The surface that this nanobody covers on its target, a GFA family protein from Sphingomonas, centres on a proline-rich loop, bordered by strands, other loops and a short stretch of helix. Every structure and outcome here comes from a structure prediction model rather than an experiment, and real binding may differ.

Target sequence: MSVRPTNIELPGPSPAVVACHCIACQRRSGSPFGVLAYYPEDLLTVAGEGKRFERATDEGNRFETVFCPECGSTVYGRTAKHPSMIGVAVGAIADPAFPAPVRSVWEESMHHWVTLPREVQHFAKGRV

Starting nanobody: QLQLVESGGGLVQAGGSLRLSCTASGSPYLMGWFRQGPGKEREFVASIEVSDGRTYYVDSVKGRFTISRDNAKNTLYLQMNSLKSEDTAVYYCAAIAGPFDVSKAHWGKGTRVTVSS

Residues are numbered sequentially along each chain, not by an antibody scheme. All substitutions are in the binder, and each variant is compared with its parent, the best design so far.

Problem: What happens with lysine in place of Tyr29 and glutamine in place of Val102?

Solution: The variant scores far below the parent. Both original residues lie against target Pro15, and the valine also meets target Ala16, Tyr38, Pro40 and Met85. Polar replacements plausibly suit this nonpolar patch poorly, but no reliable complex is predicted, and their effects cannot be separated.

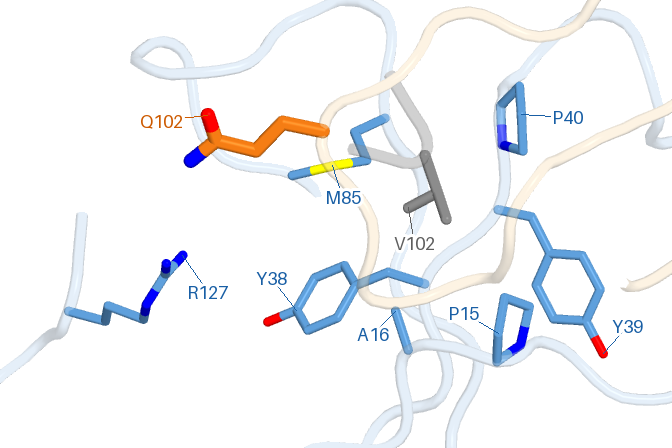
Glutamine in place of Val102 is overlaid on the parent's pose near target Pro15, Tyr38 and Met85, with the old side chain gray, the new orange and the target's residues blue. These views use one predicted model apiece and draw its polar contacts as dashes; the description keeps to bonds found in a majority of the models.

Problem: How does glutamate in place of Phe100 fare?

Solution: It scores above the parent and is carried forward. The phenylalanine only grazes target Arg103, whereas the glutamate forms a salt bridge with target Arg127, suggesting that negative charge suits this basic edge. Binder Tyr29 also gains contact with target Ser14.

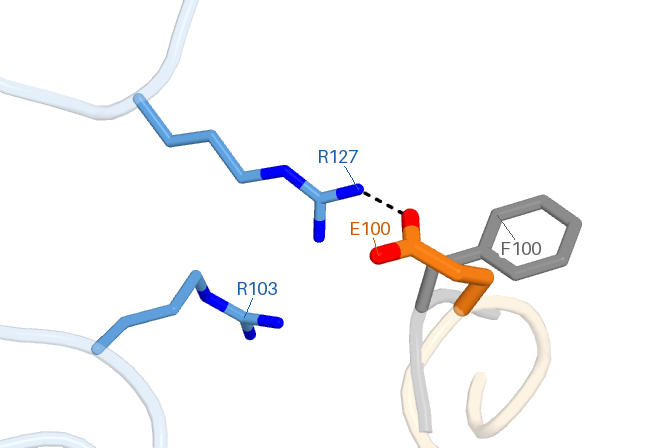
Glutamate in place of Phe100 appears with target Arg103 and Arg127.

Problem: What follows from leucine in place of Tyr29, phenylalanine in place of Arg54 and tyrosine in place of Ser103?

Solution: Together they score far below the parent. There, Tyr29 touches target Ser14 and Pro15, Arg54 pairs with target Asp95, and Ser103 makes a backbone hydrogen bond to target Ser84. Phenylalanine cannot keep a salt bridge, but the variant's placement is uncertain and any of the substitutions could be responsible.

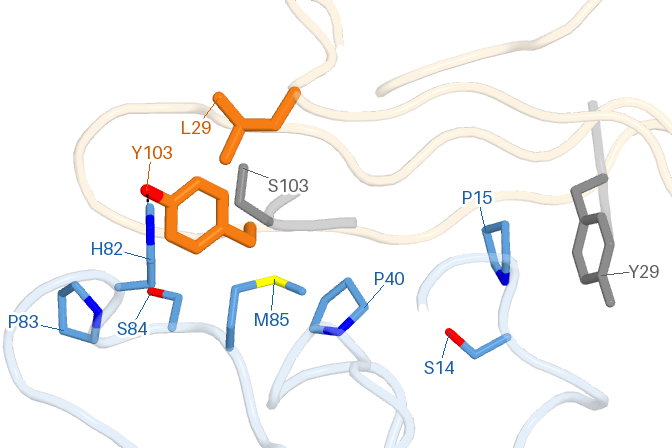
Tyrosine in place of Ser103 and leucine in place of Tyr29 appear with target Pro15, Ser84 and Met85.

Problem: What does tyrosine in place of Pro99 do?

Solution: This variant scores far below its parent. The proline rests on target Pro15, and with tyrosine the model finds no convincing arrangement. Losing proline's backbone rigidity may matter in this particular parent, though the contacts do not settle it.

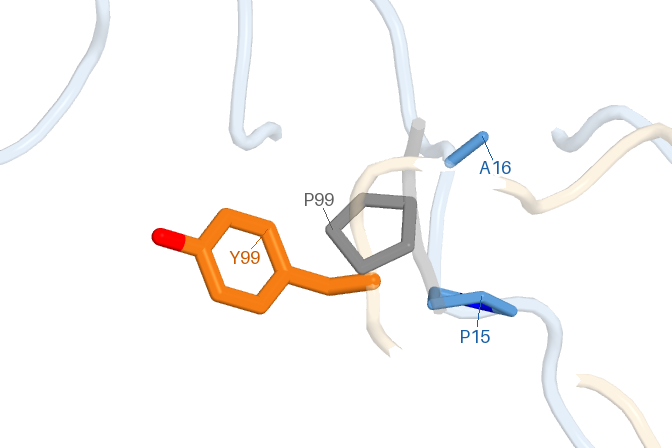
Tyrosine in place of Pro99 is overlaid on the parent's pose beside target Pro15 and Ala16.

Problem: What about alanine in place of Ser47, methionine in place of Gly98 and threonine in place of Pro99?

Solution: The combination scores far below the parent. Alanine lacks the hydroxyl with which Ser47 bonds to the backbone of target Pro11, while the other substitutions alter the binder loop facing target Pro15. With no dependable structure, the cause stays open.

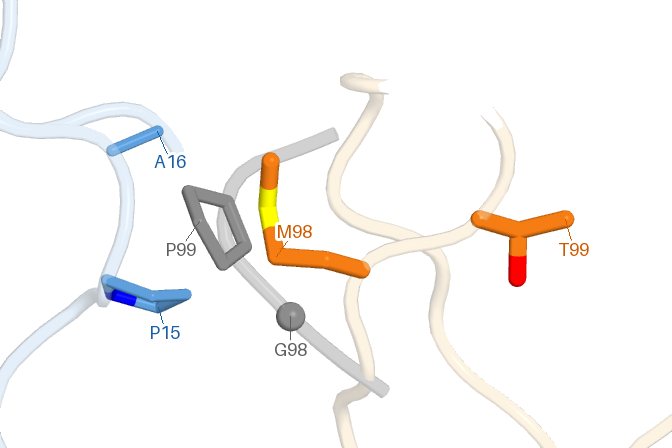
Threonine in place of Pro99 and methionine in place of Gly98 are overlaid near target Pro15 and Ala16.

Problem: How do aspartate in place of Ser47, valine in place of Ile96 and serine in place of Gly98 compare?

Solution: They score far below the parent, and their contacts are unresolved. Ile96 reaches target Pro15, Pro40 and Leu43, a space that valine might underfill. Aspartate could also bury a charge beside target Pro11.

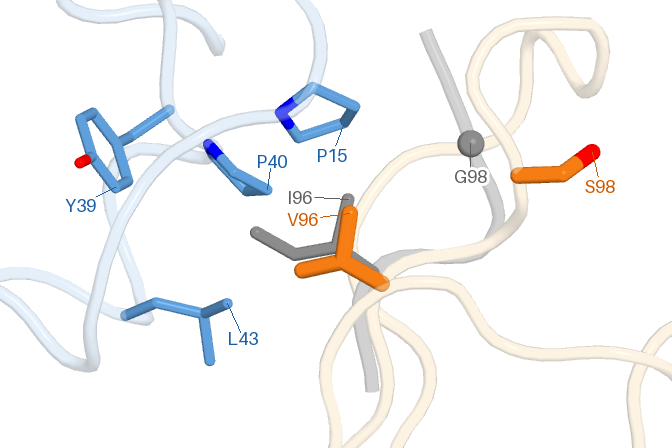
Valine in place of Ile96 and serine in place of Gly98 are overlaid near target Pro15, Pro40 and Leu43.

Problem: What comes of phenylalanine in place of Tyr29, leucine in place of Pro99 and glutamate in place of Lys104?

Solution: The result scores far below the parent. Tyr29 and Pro99 both lean on target Pro15, while Lys104 merely brushes target Pro40. The variant cannot be placed reliably, so the lost hydroxyl, lost proline ring and reversed charge all remain suspects.

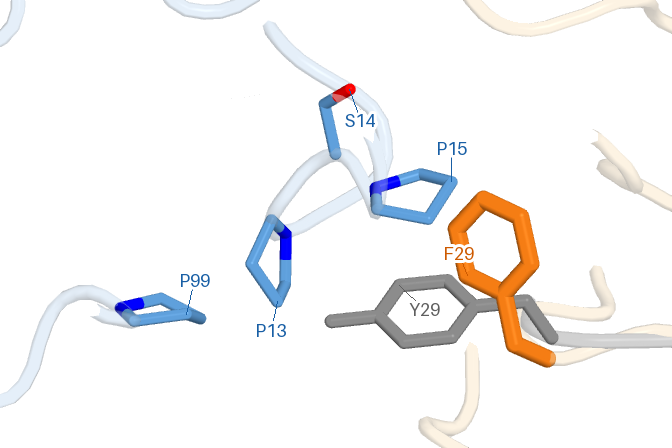
Phenylalanine in place of Tyr29 is overlaid near target Pro13, Ser14 and Pro15.

Problem: What is the effect of tyrosine in place of Leu30?

Solution: On its own, it scores far below the parent. Leucine fits against target Pro11 and Gly12, and no trustworthy fit emerges for tyrosine. The larger, stiffer side chain probably crowds the target loop.

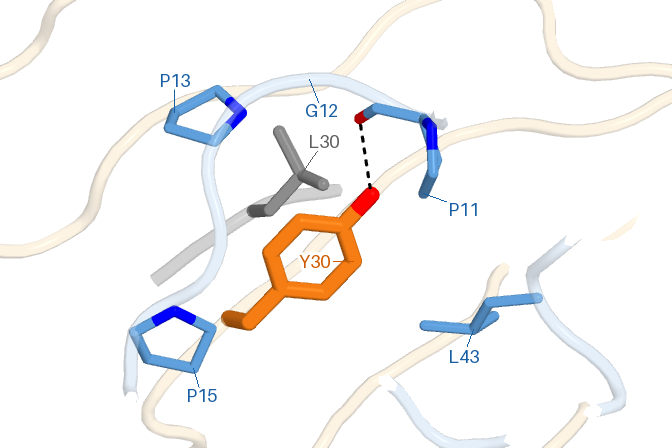
Tyrosine in place of Leu30 appears with target Pro11, Gly12 and Pro13.

Problem: How does the design respond to arginine in place of Tyr29?

Solution: It scores far below the parent. The tyrosine lies along target Ser14 and Pro15, whereas the arginine variant has no well-defined docking. A long, charged side chain may be hard to accommodate against this uncharged stretch.

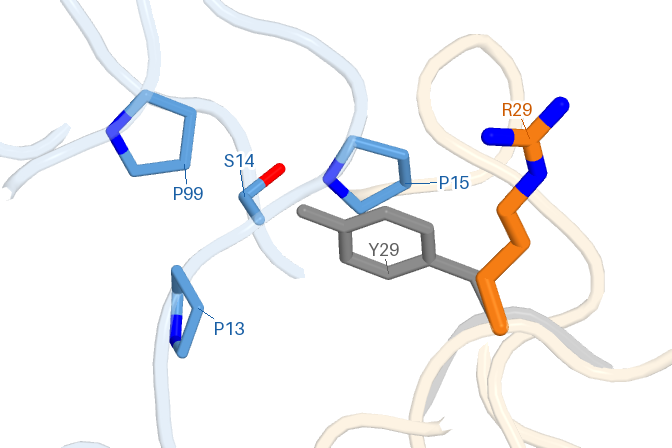
Arginine in place of Tyr29 is overlaid near target Pro13, Ser14 and Pro15.

Problem: What happens with isoleucine in place of Pro99, lysine in place of Val102 and tyrosine in place of Ala105?

Solution: This set scores far below the parent. The original residues make compact, nonpolar contacts across target Pro15, Ala16, Tyr38, Pro40, Leu43 and Met85. Added charge or bulk could disrupt them, although the prediction is too uncertain to show how.

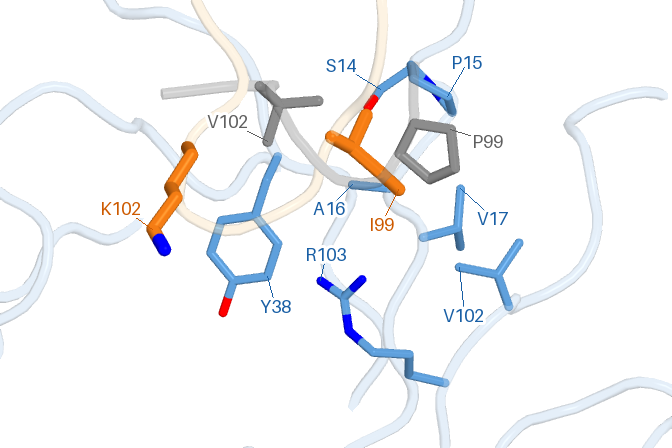
Lysine in place of Val102 and isoleucine in place of Pro99 are overlaid near target Pro15, Ala16 and Tyr38.

Problem: What about arginine in place of Gly98 with aspartate in place of Lys104?

Solution: The pair scores far below the parent and yields no credible complex. Gly98 only skims target Pro15, as Lys104 does target Pro40, so lost contacts do not explain the drop.

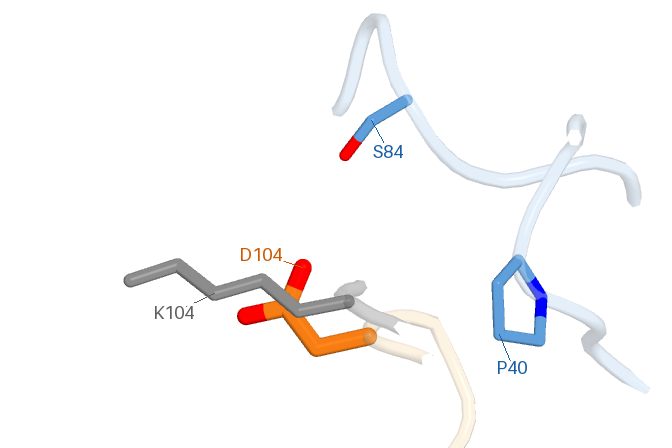
Aspartate in place of Lys104 is overlaid near target Pro40 and Ser84.

Problem: What follows from leucine in place of Glu49, phenylalanine in place of Tyr56 and methionine in place of Gly98?

Solution: The variant scores above the parent and takes over from it. Like their predecessors, Leu49 touches target Pro13 and Phe56 touches target Met1, Gly12 and Pro13. Met98 makes no lasting contact, while binder Tyr29 gains a hydrogen bond to the backbone of target Pro13. Less polar neighbours plausibly suit that proline, but no substitution can be credited alone.

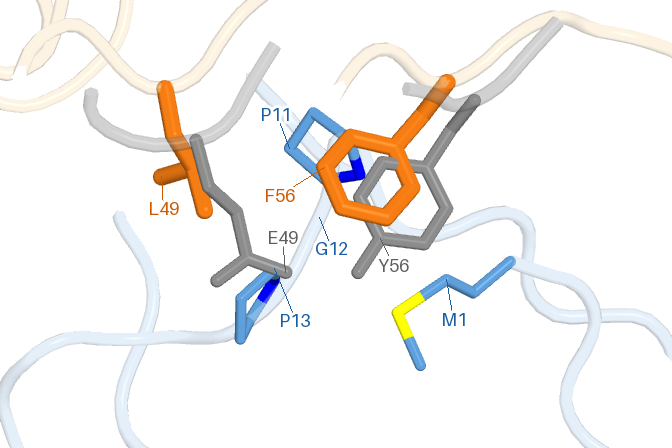
Phenylalanine in place of Tyr56 and leucine in place of Glu49 appear with target Met1, Gly12 and Pro13.

Problem: How does tryptophan in place of both Tyr29 and Lys104 fare?

Solution: It scores far below the parent, with no clear binding arrangement. Tyr29 bonds to target Pro13 and rests on Pro15, whereas Lys104 hardly reaches the target. Crowding at binder position 29 is plausible, but either tryptophan could contribute.

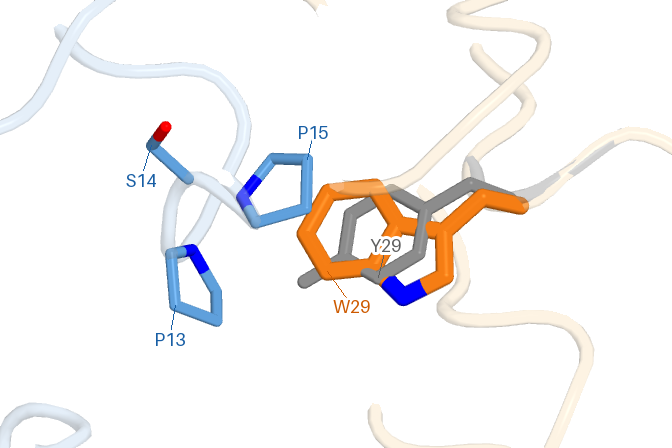
Tryptophan in place of Tyr29 is overlaid near target Pro13, Ser14 and Pro15.

Problem: What does leucine in place of Tyr29 do by itself?

Solution: The variant scores far below the parent. Leucine still touches target Pro15 but loses the hydrogen bond to target Pro13. Binder Val102 trades target Pro15 for Met85, which binder Ser103 no longer touches, suggesting a shift that spreads across the interface.

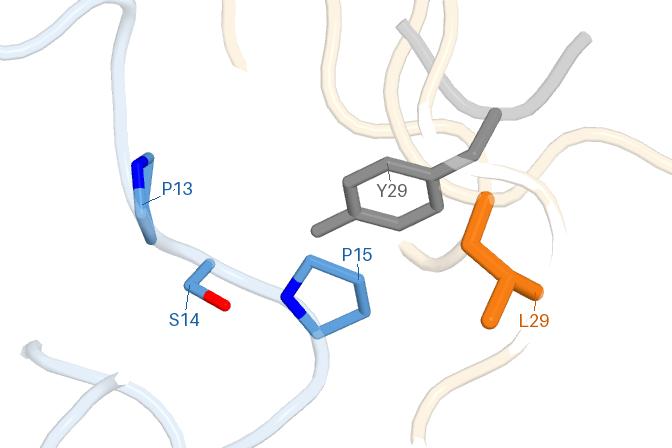
Leucine in place of Tyr29 appears with target Pro13, Ser14 and Pro15.

Problem: What comes of tryptophan in place of both Leu49 and Ile96?

Solution: Together they score far below the parent. Leu49 sits on target Pro13, and Ile96 against target Pro40 and Leu43. One or both sites may lack room for an indole ring, though the new contacts cannot be determined.

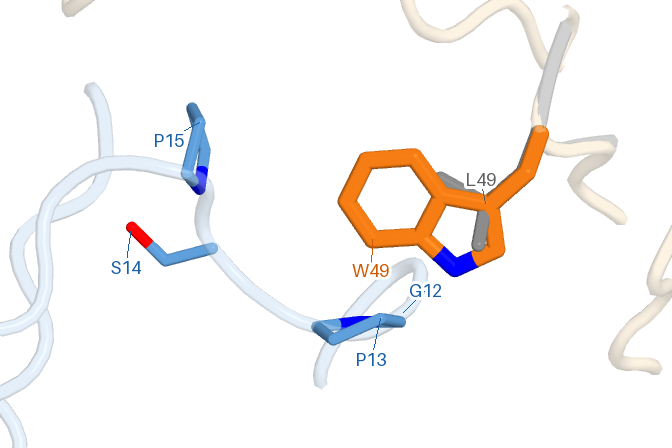
Tryptophan in place of Leu49 is overlaid near target Gly12, Pro13 and Ser14.

Problem: How do lysine in place of Tyr29, aspartate in place of Pro99 and tyrosine in place of Ala105 compare?

Solution: They score far below the parent. Charges replace the rings against target Pro15, and a large ring replaces the methyl group against target Pro40 and Leu43. Any of these might explain why the model cannot seat the binder convincingly.

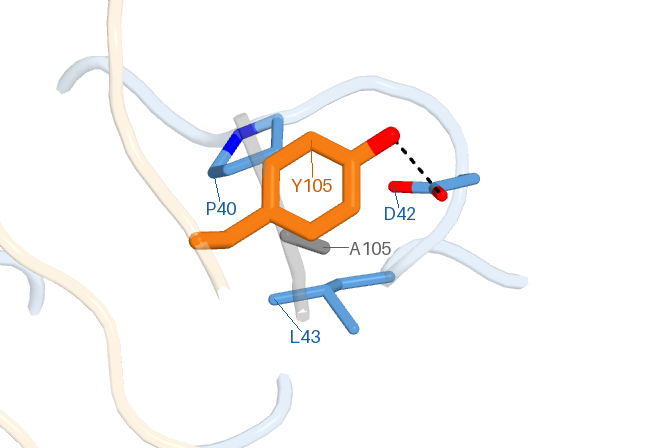
Tyrosine in place of Ala105 appears with target Pro40, Asp42 and Leu43.

Problem: What is the effect of glycine in place of Tyr29?

Solution: It scores about level with the parent, which is retained. Glycine loses the bond to target Pro13 and scarcely reaches Pro15, which binder Pro99 and Val102 also leave. However, binder Met98 now meets target Pro15, binder Phe34 meets target Pro11, and binder Arg54 bonds to the backbone of target Ala97. Removing the side chain may allow a compensating adjustment that leucine and arginine do not.

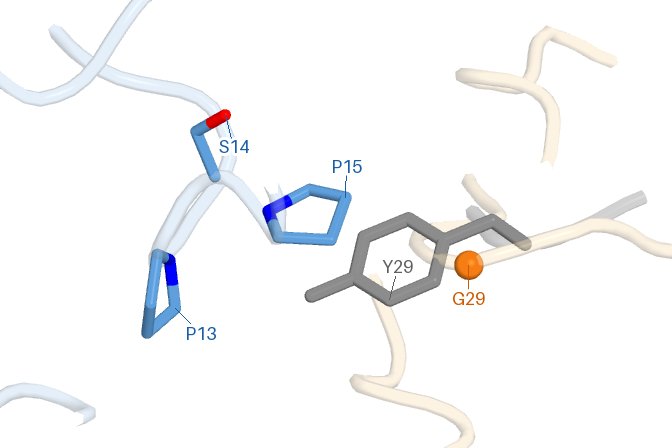
Glycine in place of Tyr29 appears with target Pro13, Ser14 and Pro15.

Problem: What happens with glycine in place of Met98 and tyrosine in place of Pro99?

Solution: This variant scores above the parent, and both substitutions are kept. Where the proline touches target Pro15, Tyr99 lies against target Ala16, Val102 and Arg103 and hydrogen bonds to that arginine. Binder Glu100 forms a salt bridge with the same arginine, and binder Tyr29 moves its hydrogen bond to the backbone of target Ser14. Gly98 just brushes target Pro15.

The earlier Tyr99 variant, which scores far below its parent, also has Gly98 and differs only in lacking Leu49 and Phe56. The tyrosine's value therefore appears to depend on one or both of those residues.

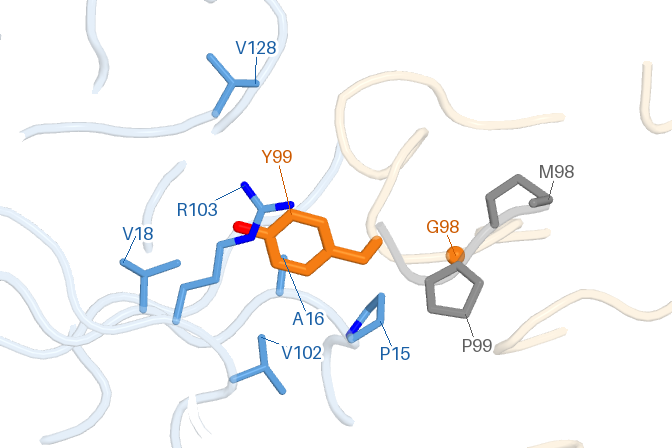
Tyrosine in place of Pro99 and glycine in place of Met98 appear with target Pro15, Ala16, Val102 and Arg103.

That variant is the best overall, scoring far above the start with a confidently predicted interface. It differs from the start by Leu49, Phe56, Tyr99 and Glu100.

Its sequence: QLQLVESGGGLVQAGGSLRLSCTASGSPYLMGWFRQGPGKEREFVASILVSDGRTFYVDSVKGRFTISRDNAKNTLYLQMNSLKSEDTAVYYCAAIAGYEDVSKAHWGKGTRVTVSS

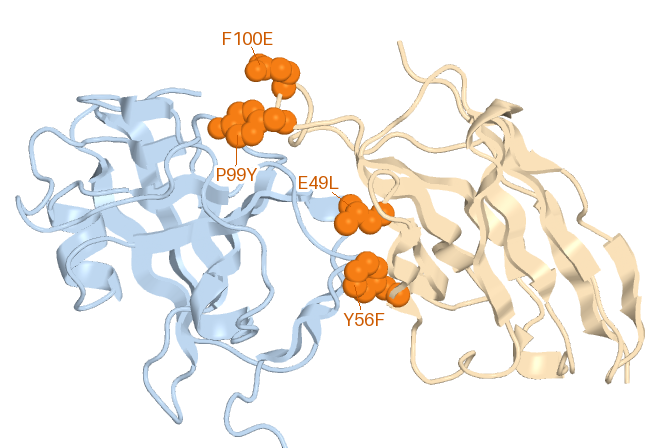
The whole final complex shows the target in pale blue and the binder in pale orange, with side chains that differ from the start as orange spheres.

Against this target, the predictions favor a largely nonpolar cover for the loop from Pro11 to Pro15, supplied by binder Leu30, Phe44, Leu49 and Phe56, with Ser47 and Tyr29 hydrogen bonding to the loop's backbone. Glycine is tolerated at binder position 29, but leucine and arginine are disfavored.

Over target Pro15, Tyr38, Pro40 and Leu43, they favor compact hydrophobic side chains such as binder Ile96, Val102 and Ala105, flanked by hydrogen bonds from binder Trp107 to target Asp42 and from the backbone of binder Ser103 to target Ser84. At the target's arginine-bearing edge, they favor glutamate at binder position 100 and, when Leu49 and Phe56 are present, tyrosine at 99.

The predictions argue against tyrosine at binder position 30. More tentatively, since the evidence comes from combined substitutions, they suggest avoiding large rings at binder positions 49, 96 and 105, polar or charged side chains at 102, and replacement of Ser47 or Lys104.